Student: The target is the archaeal signal recognition particle 19 kDa protein: MVVWPSNIDSTKSRSEGRKISLKDSVKSPKPKELIEAAKELGILISVEEKSYPSNWWQEKTRIIVLKSKRKIELLKELASKIKEIRMRKRQ

The starting nanobody, numbered sequentially along its chain, is: QVQLVESGGGLVQPGGRLRLSCAASGFTGPIYSMQWYRQSPGTERELVAAILFRGGRTDYGDSVKGRFTISRDNAKTTVYLEMNSLKPEDTATYYCSAFSDYTNYWGRGTQVTVSS

Structure prediction before any mutation:
């Protein structure tokens, strides 16, 4: 199952790739945060880089995760985990 | 140095069986997962099977589920792909991959050809 940072990003519109509500999303998730969240949830398979020549604004990093449940439910869990990770770093 | 060495590819008849092996060596940190991918000429590389080292959870591509089984030797850093009920559509180069320390490492691949 492929997951992009934009899938859970509250700064992106649905046409820009967001797949969950703004309430469930997280602001500007970084690729490393998505990776750590998936590792903590025990669902990370691998990380892939996809680059477009001369197009720096497109996403370059995506993760591959276990198909353990519906994609929308996994996206909500990843977003929630990132929020949790961010809260820990503030301490 | 990191190495992933695939073996066990070959020519087999439809309905046949093969077992691929991937031996991993030279890793300085923990391996989080290993995978098998495949690619035919003119197509994108596709995930065939994956195993997470922590907990042993597995996942499969829809086209191989129920026919292929990924496993690992707990005493060694070796993973296997048991391929049963092989079809001509399974013909591809099969690549072993390992994810460790934010990096995916790749083997050279082994050819599997399913033909009469």
């Amino acid at each position: 199952m492929v997951v992009w940072p934009s899938n859970i990003d509250s700064t992106k519109s649905r046409s820009e790739g967001r797949k969950i509500s703004l309430k469930d999303s997280v602001k500007s998730p970084k690729p490393k945060e998505l990776i750590e969240a998936a590792k903590e949830l025990g669902i990370l398979i691998s990380v892939e880089e996809k680059s477009y020549p001369s197009n720096w604004w497109q996403e370059k990093t995506r993760i591959i995760v276990l198909k353990s449940k519906r994609k929308i439910e996994l996206l909500k869990e990843l977003a929630s985990k990132i929020k949790e990770i961010r809260m820990r770093k503030r301490q | 140095q990191v190495q992933l060495v695939e073996s066990g590819g070959g020519l087999v008849q439809p309905g046949g069986r093969l077992r691929l092996s991937c031996a991993a060596s030279g890793f300085t940190g923990p391996i989080y997962s290993m995978q098998w991918y495949r690619q035919s000429p003119g197509t994108e590389r596709e995930l065939v099977a994956a195993i997470l080292f922590r907990g042993g959870r597995t996942d499969y591509g829809d086209s191989v589920k129920g026919r292929f089984t990924i496993s690992r030797d707990n005493a060694k850093t070796t993973v296997y792909l048991e391929m049963n009920s092989l079809k001509p559509e399974d013909t591809a180069t099969y690549y072993c991959s390992a994810f460790s320390d934010y990096t995916n490492y790749w083997g050279r691949g082994t050819q599997v050809t399913v033909s009469s």

Tutor: Every structure and binding effect here is a computed prediction, not a measurement.

Student: Consider S33L+Q35R in the binder. Does it raise, lower, or preserve binding?

Tutor: It lowers predicted binding sharply. In the starting CDR1, S33 hydrogen-bonds to the backbone of target I45, and Q35 rests against that same strand residue. The variant has no reliable pose, perhaps because the larger side chains crowd the strand. The start remains the current lead.

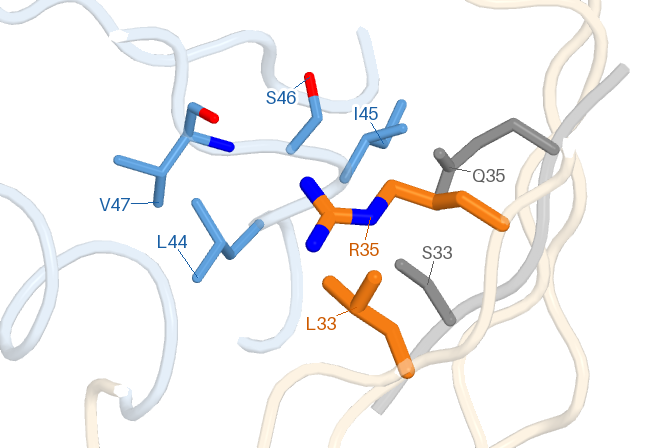
S33L+Q35R near target L44, I45, S46 and V47, with old side chains gray, new ones orange and target residues blue. Throughout, dashed lines are the polar contacts of just the one model drawn; only those that persist from model to model count as bonds in the text.

Student: Is R57V+Y102L likely to make the binder stickier?

Tutor: No, predicted binding is about unchanged, so neither swap is kept. In CDR2, valine touches target L66 as arginine does. In CDR3, leucine only grazes target I35, where tyrosine sits snugly, while binder N104 gains a hydrogen bond to the backbone of target V47.

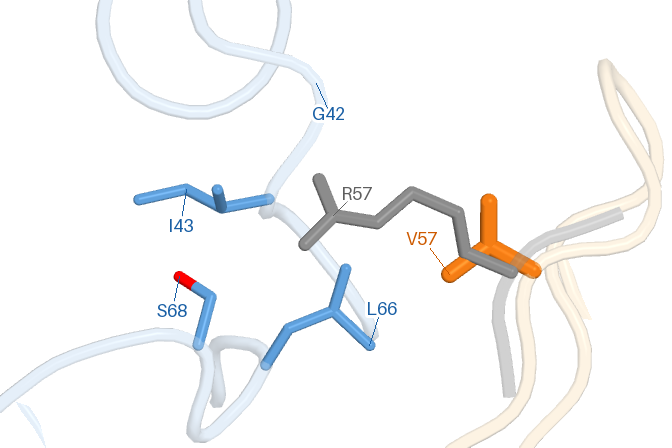
R57V near target G42, I43, L66 and S68.

Student: Briefly, what is the expected effect of L52F+N104E?

Tutor: It is expected to diminish binding greatly. In the current lead, L52 of CDR2 nestles against target I45 and L66, while N104 of CDR3 skims target S46 and V47. The variant cannot be placed confidently, and either swap could be responsible.

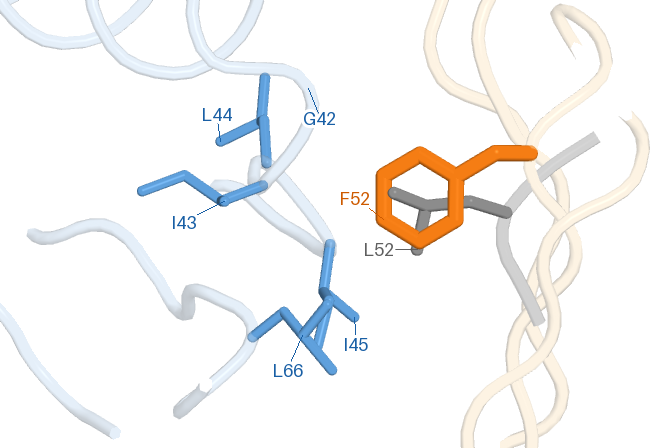
L52F near target L44, I45 and L66.

Student: Would S33T+Y102F be worth keeping?

Tutor: Not especially; predicted binding barely changes. Threonine, small and hydroxyl-bearing like serine, keeps the bond to the target's I45 backbone and adds packing there. Phenylalanine reaches target K32 as well as I35. Other contacts shift both ways, with binder D59 losing target K67, for example.

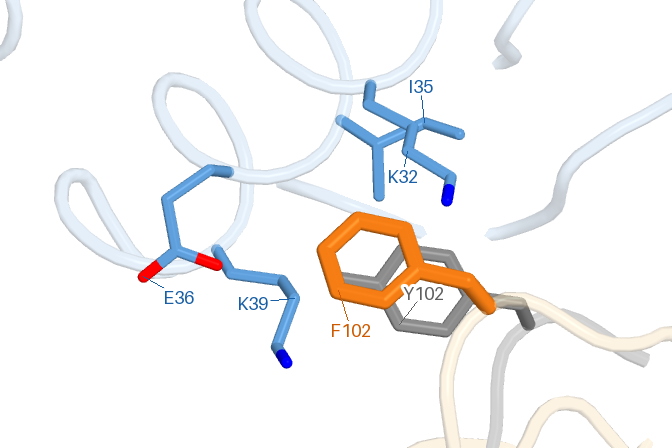
Y102F near target K32, I35, E36 and K39.

Student: Could Y102K+N104V cost the binder some grip?

Tutor: No, the modelled grip stays much as before, and the start still leads. Lysine gives up tyrosine's contact with target I35, and valine, like asparagine, only brushes target S46 and V47. This suggests that the ring's contact with the target helix is dispensable.

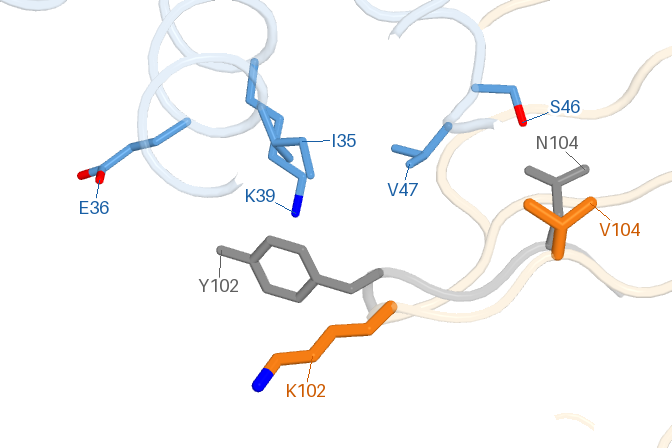
Y102K+N104V near target I35, S46 and V47.

Student: True or false: Q35N+L52V strengthens binding.

Tutor: False; predicted binding is essentially unchanged, so the current lead stands. Both side chains shorten and give up packing against target I45. Valine still reaches target L66, and binder N104 gains a bond to the target's V47 backbone. A smaller aliphatic residue seems tolerable at 52.

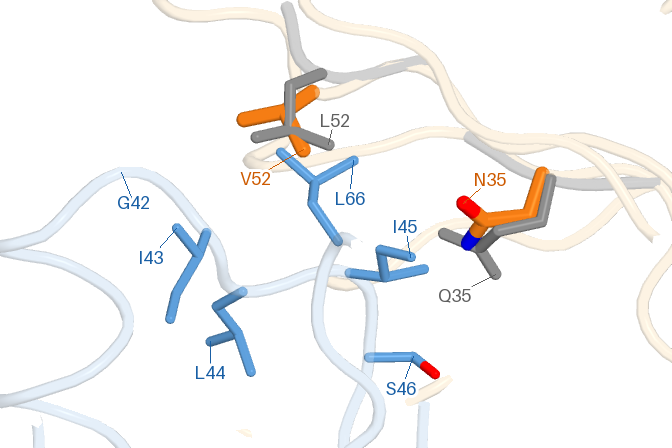
Q35N+L52V near target I45, S46 and L66.

Student: Consider Y32D+F99L. Does binding rise, fall or hold?

Tutor: It is predicted to rise, and this variant becomes the current lead. In CDR1, tyrosine merely leans on target K39, whereas negatively charged aspartate adds a salt bridge to it. In CDR3, leucine keeps phenylalanine's hydrophobic contacts with target L44 and V47 but leaves S46. Among other shifts, binder Q35 trades packing against target I45 for a hydrogen bond to its backbone. The salt bridge plausibly helps, but neither swap is tested alone.

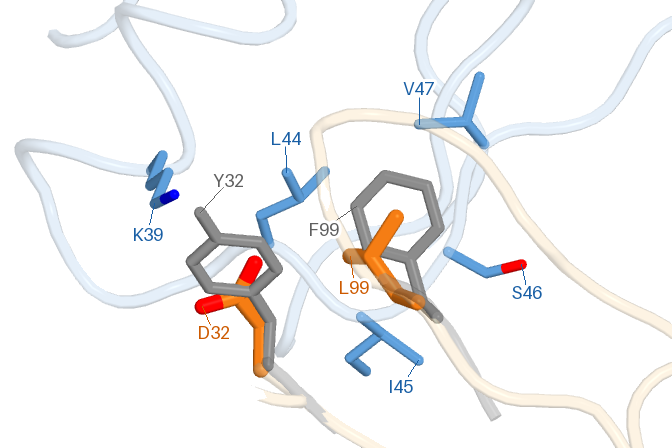
Y32D+F99L near target K39, L44, S46 and V47.

Student: Is S33R+L99I likely to make the binder stickier?

Tutor: No, it is predicted to be far less sticky, with no dependable pose. Arginine may not fit where serine bonds to the target's I45 backbone. Isoleucine, branching closer to the main chain than leucine, might also disturb packing against target L44 and V47.

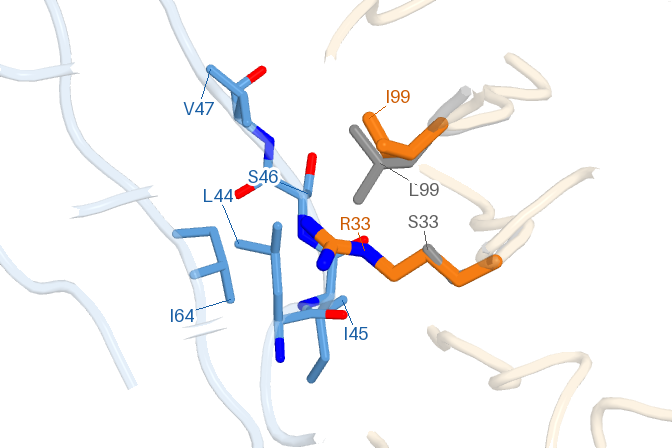
S33R+L99I laid onto the earlier design's pose, near target L44, I45 and V47.

Student: What is the expected effect of L52H+N104A?

Tutor: Binding is expected to diminish greatly, and no convincing pose emerges. Histidine brings polarity where leucine meets the target's hydrophobic I45. Alanine cannot supply the side-chain hydrogen bonding of N104, which in the current lead engages target S46 and the V47 backbone. Either change could matter.

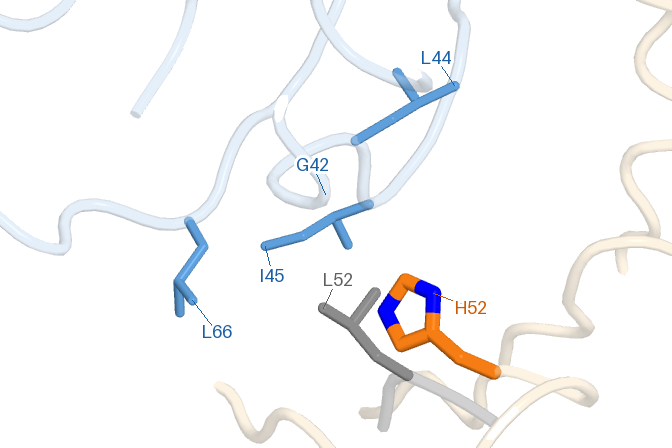
L52H near target L44, I45 and L66.

Student: Would L52F+N104F be worth adopting?

Tutor: No, predicted binding declines steeply, and the binder's placement becomes uncertain. One ring replaces leucine against target I45, and the other replaces the amide bonded to target S46 and V47. Hydrophobic bulk is apparently no substitute for those interactions.

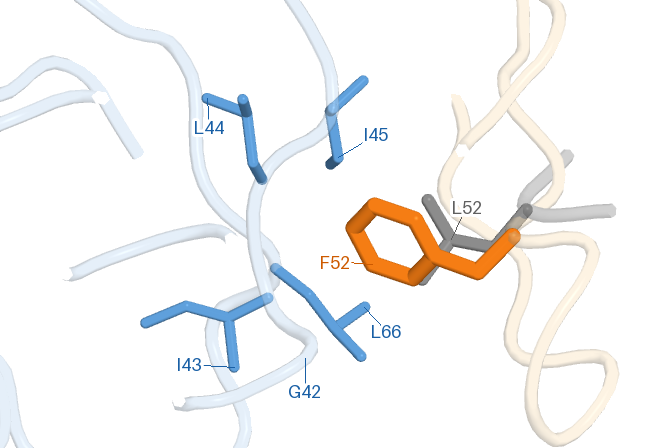
L52F beside target I43, I45 and L66.

Student: Could S33M+L52F cost some grip?

Tutor: Yes, the predicted grip loosens drastically, leaving no trustworthy pose. Binder S33 and L52 both meet target I45 in the current lead, so enlarging them together may push the binder off that strand.

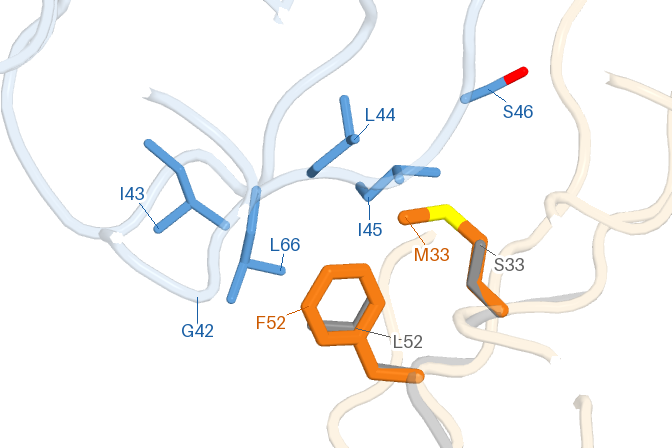
S33M+L52F laid onto the earlier design's pose, near target I45, S46 and L66.

Student: True or false: L52F+L99V strengthens binding.

Tutor: False; predicted binding gets much weaker. Phenylalanine spreads beyond target I45 to G42, I43, L44 and L66. Valine, however, touches target S46 in place of L44 and V47, and binder Y37 loses its packing against target E48. Wider contact at one position does not guarantee a better interface.

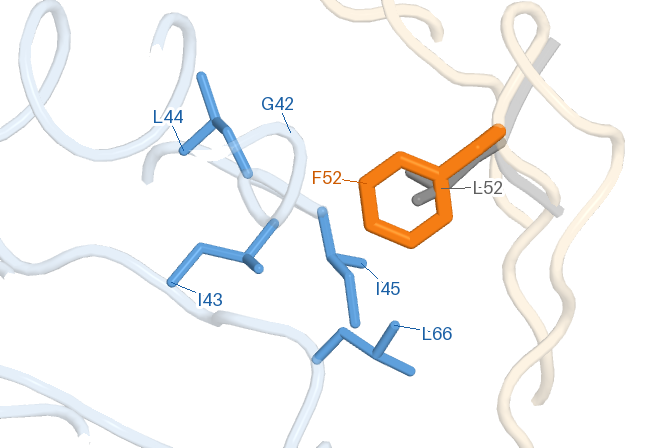
L52F with target G42, I43, L44, I45 and L66.

Student: Consider S33N+R57G. Does it raise, lower, or preserve binding?

Tutor: It lowers predicted binding sharply. Asparagine bonds to the backbone of target L44 as well as I45, while glycine loses arginine's contact with target L66. That loss, a floppier CDR2 or strain at 33 could be responsible; the contacts do not settle it.

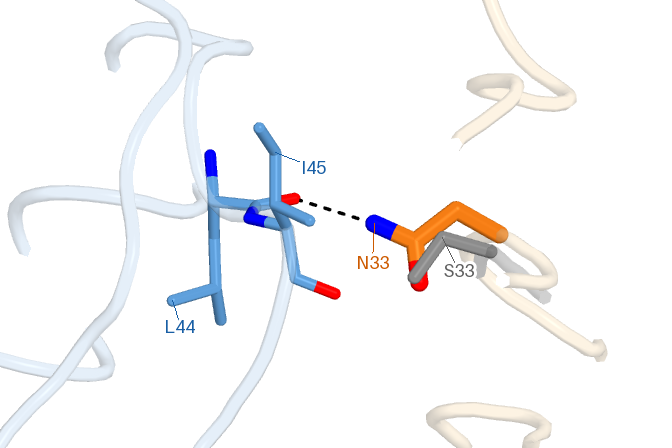
S33N near target L44 and I45.

Student: Is G55S+T103R likely to make the binder stickier?

Tutor: Yes, it is predicted to be stickier, and both swaps join the current lead. Position 55 in CDR2 makes no lasting target contact as glycine or serine. In CDR3, threonine makes none either, and arginine only grazes target V47. The contacts do not explain this gain.

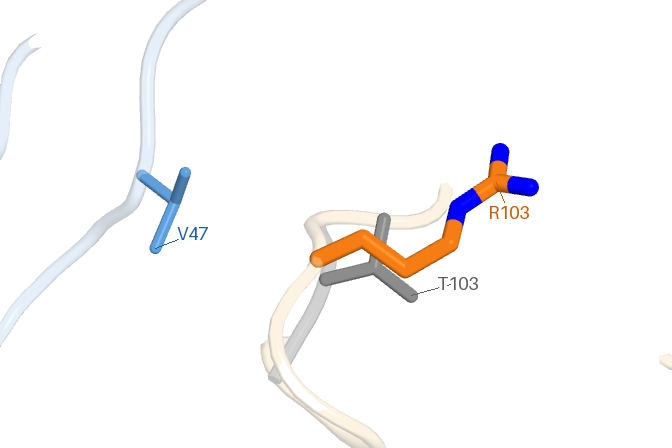
T103R near target V47.

Student: In short, what should I expect from R57H+Y102G?

Tutor: It is expected to have little effect, so it is not carried forward. Histidine keeps arginine's contact with target L66, although binder L52 loses its own. Glycine surrenders tyrosine's packing against target K32, I35 and E36, again suggesting that this helix contact contributes little.

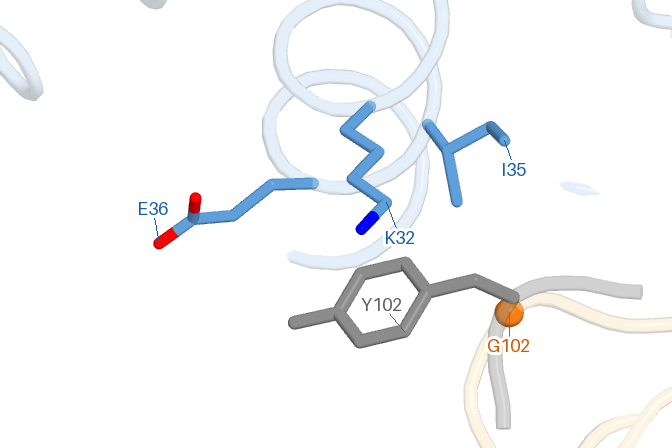
Y102G near target K32, I35 and E36.

Student: Would A50Y+Y102Q be worth keeping?

Tutor: No, predicted binding declines. In CDR2, tyrosine presses on target I45, which alanine scarcely reaches, but binder D59 loses target I45 and L66. Glutamine keeps target I35 and exchanges K32 and E36 for K39. Since 102 tolerates so much, crowding at 50 is the likelier cause, though unproven.

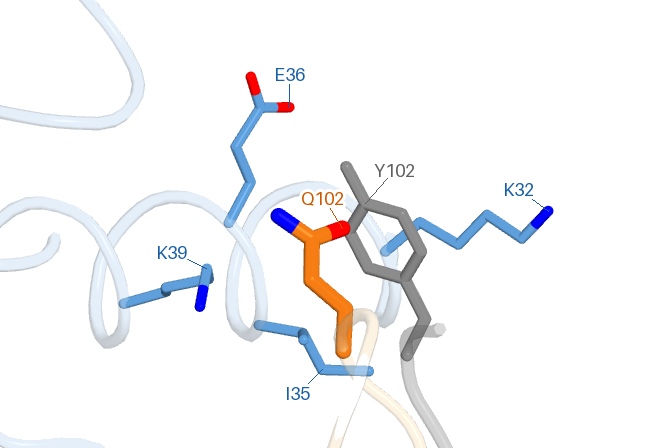
Y102Q near target K32, I35, E36 and K39.

Student: Could L52S+N104R cost the binder some grip?

Tutor: Yes, the modelled grip loosens severely, with no reliable pose. Serine is probably too small and polar to replace leucine against target I45 and L66, and arginine may be too long to reproduce asparagine's bonds to target S46 and V47.

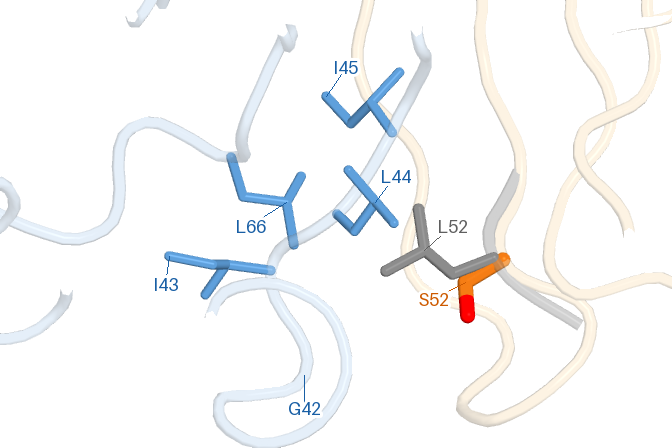
L52S laid onto the earlier design's pose, near target I45 and L66.

Student: True or false: L52S+D59N strengthens binding.

Tutor: False; predicted binding gets far weaker. Serine loses leucine's hold on target I45 and L66, and asparagine at 59 in CDR2 keeps only I45 of that pair. Uncovering this hydrophobic patch is a plausible cause.

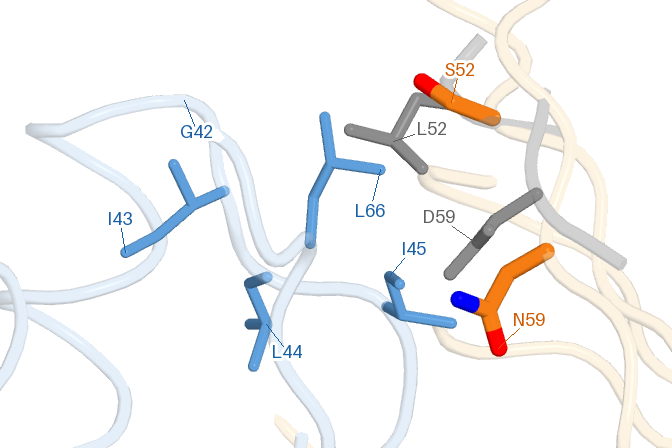
L52S+D59N near target L44, I45 and L66.

Student: Consider L52M+L99Y. Does binding rise, fall or hold?

Tutor: It is predicted to fall, so the current lead stays. Both residues keep the leucines' contacts, with methionine adding target I43 and L44, and tyrosine adding target S46. Despite further gains elsewhere, binder Y37 loses its hydrogen bond and packing with target E48, hinting that the larger residues shift how the binder sits.

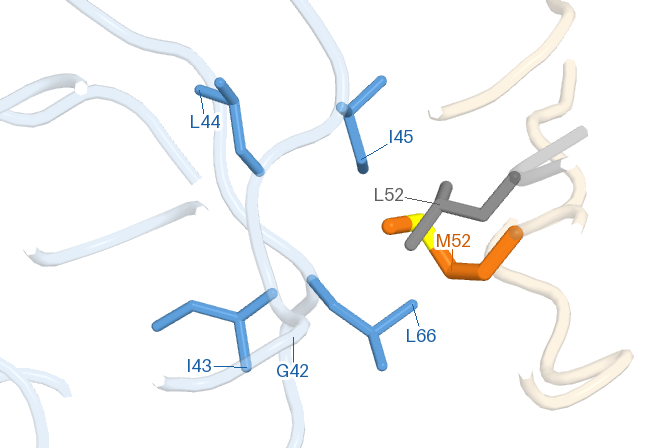
L52M near target I43, L44, I45 and L66.

Student: Which design is best overall?

Tutor: The one carrying Y32D+G55S+F99L+T103R, which has a confidently modelled interface and is predicted to bind far better than the start: QVQLVESGGGLVQPGGRLRLSCAASGFTGPIDSMQWYRQSPGTERELVAAILFRSGRTDYGDSVKGRFTISRDNAKTTVYLEMNSLKPEDTATYYCSALSDYRNYWGRGTQVTVSS

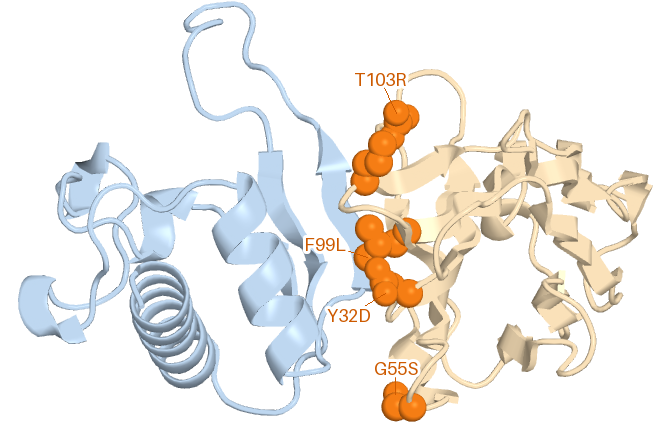
The final complex, with the target pale blue, the binder pale orange and side chains that differ from the start as orange spheres.

Student: What does this target want from a binder?

Tutor: The predictions favor a close fit along the target strand from I45 to E48. Binder S33 and Q35 hydrogen-bond to its I45 backbone, binder N104 to its S46 and V47, and framework Y37 to its S46 and E48. They favor moderate aliphatic side chains alongside, with binder L52 against target I45 and L66, and binder L99 against target L44 and V47. Binder R57 and D59 also cover target L66. Acidic residues meet the target's lysines, binder D32 pairing with K39 and framework E44 with K50.

Because the swaps come in pairs, lessons about single positions are inferences. Binder position 102 appears permissive. The predictions favor serine or threonine at 33, leucine or valine at 52, and a small residue at 50. They argue against anything larger than threonine at 33, and against aromatic, polar or longer side chains at 52.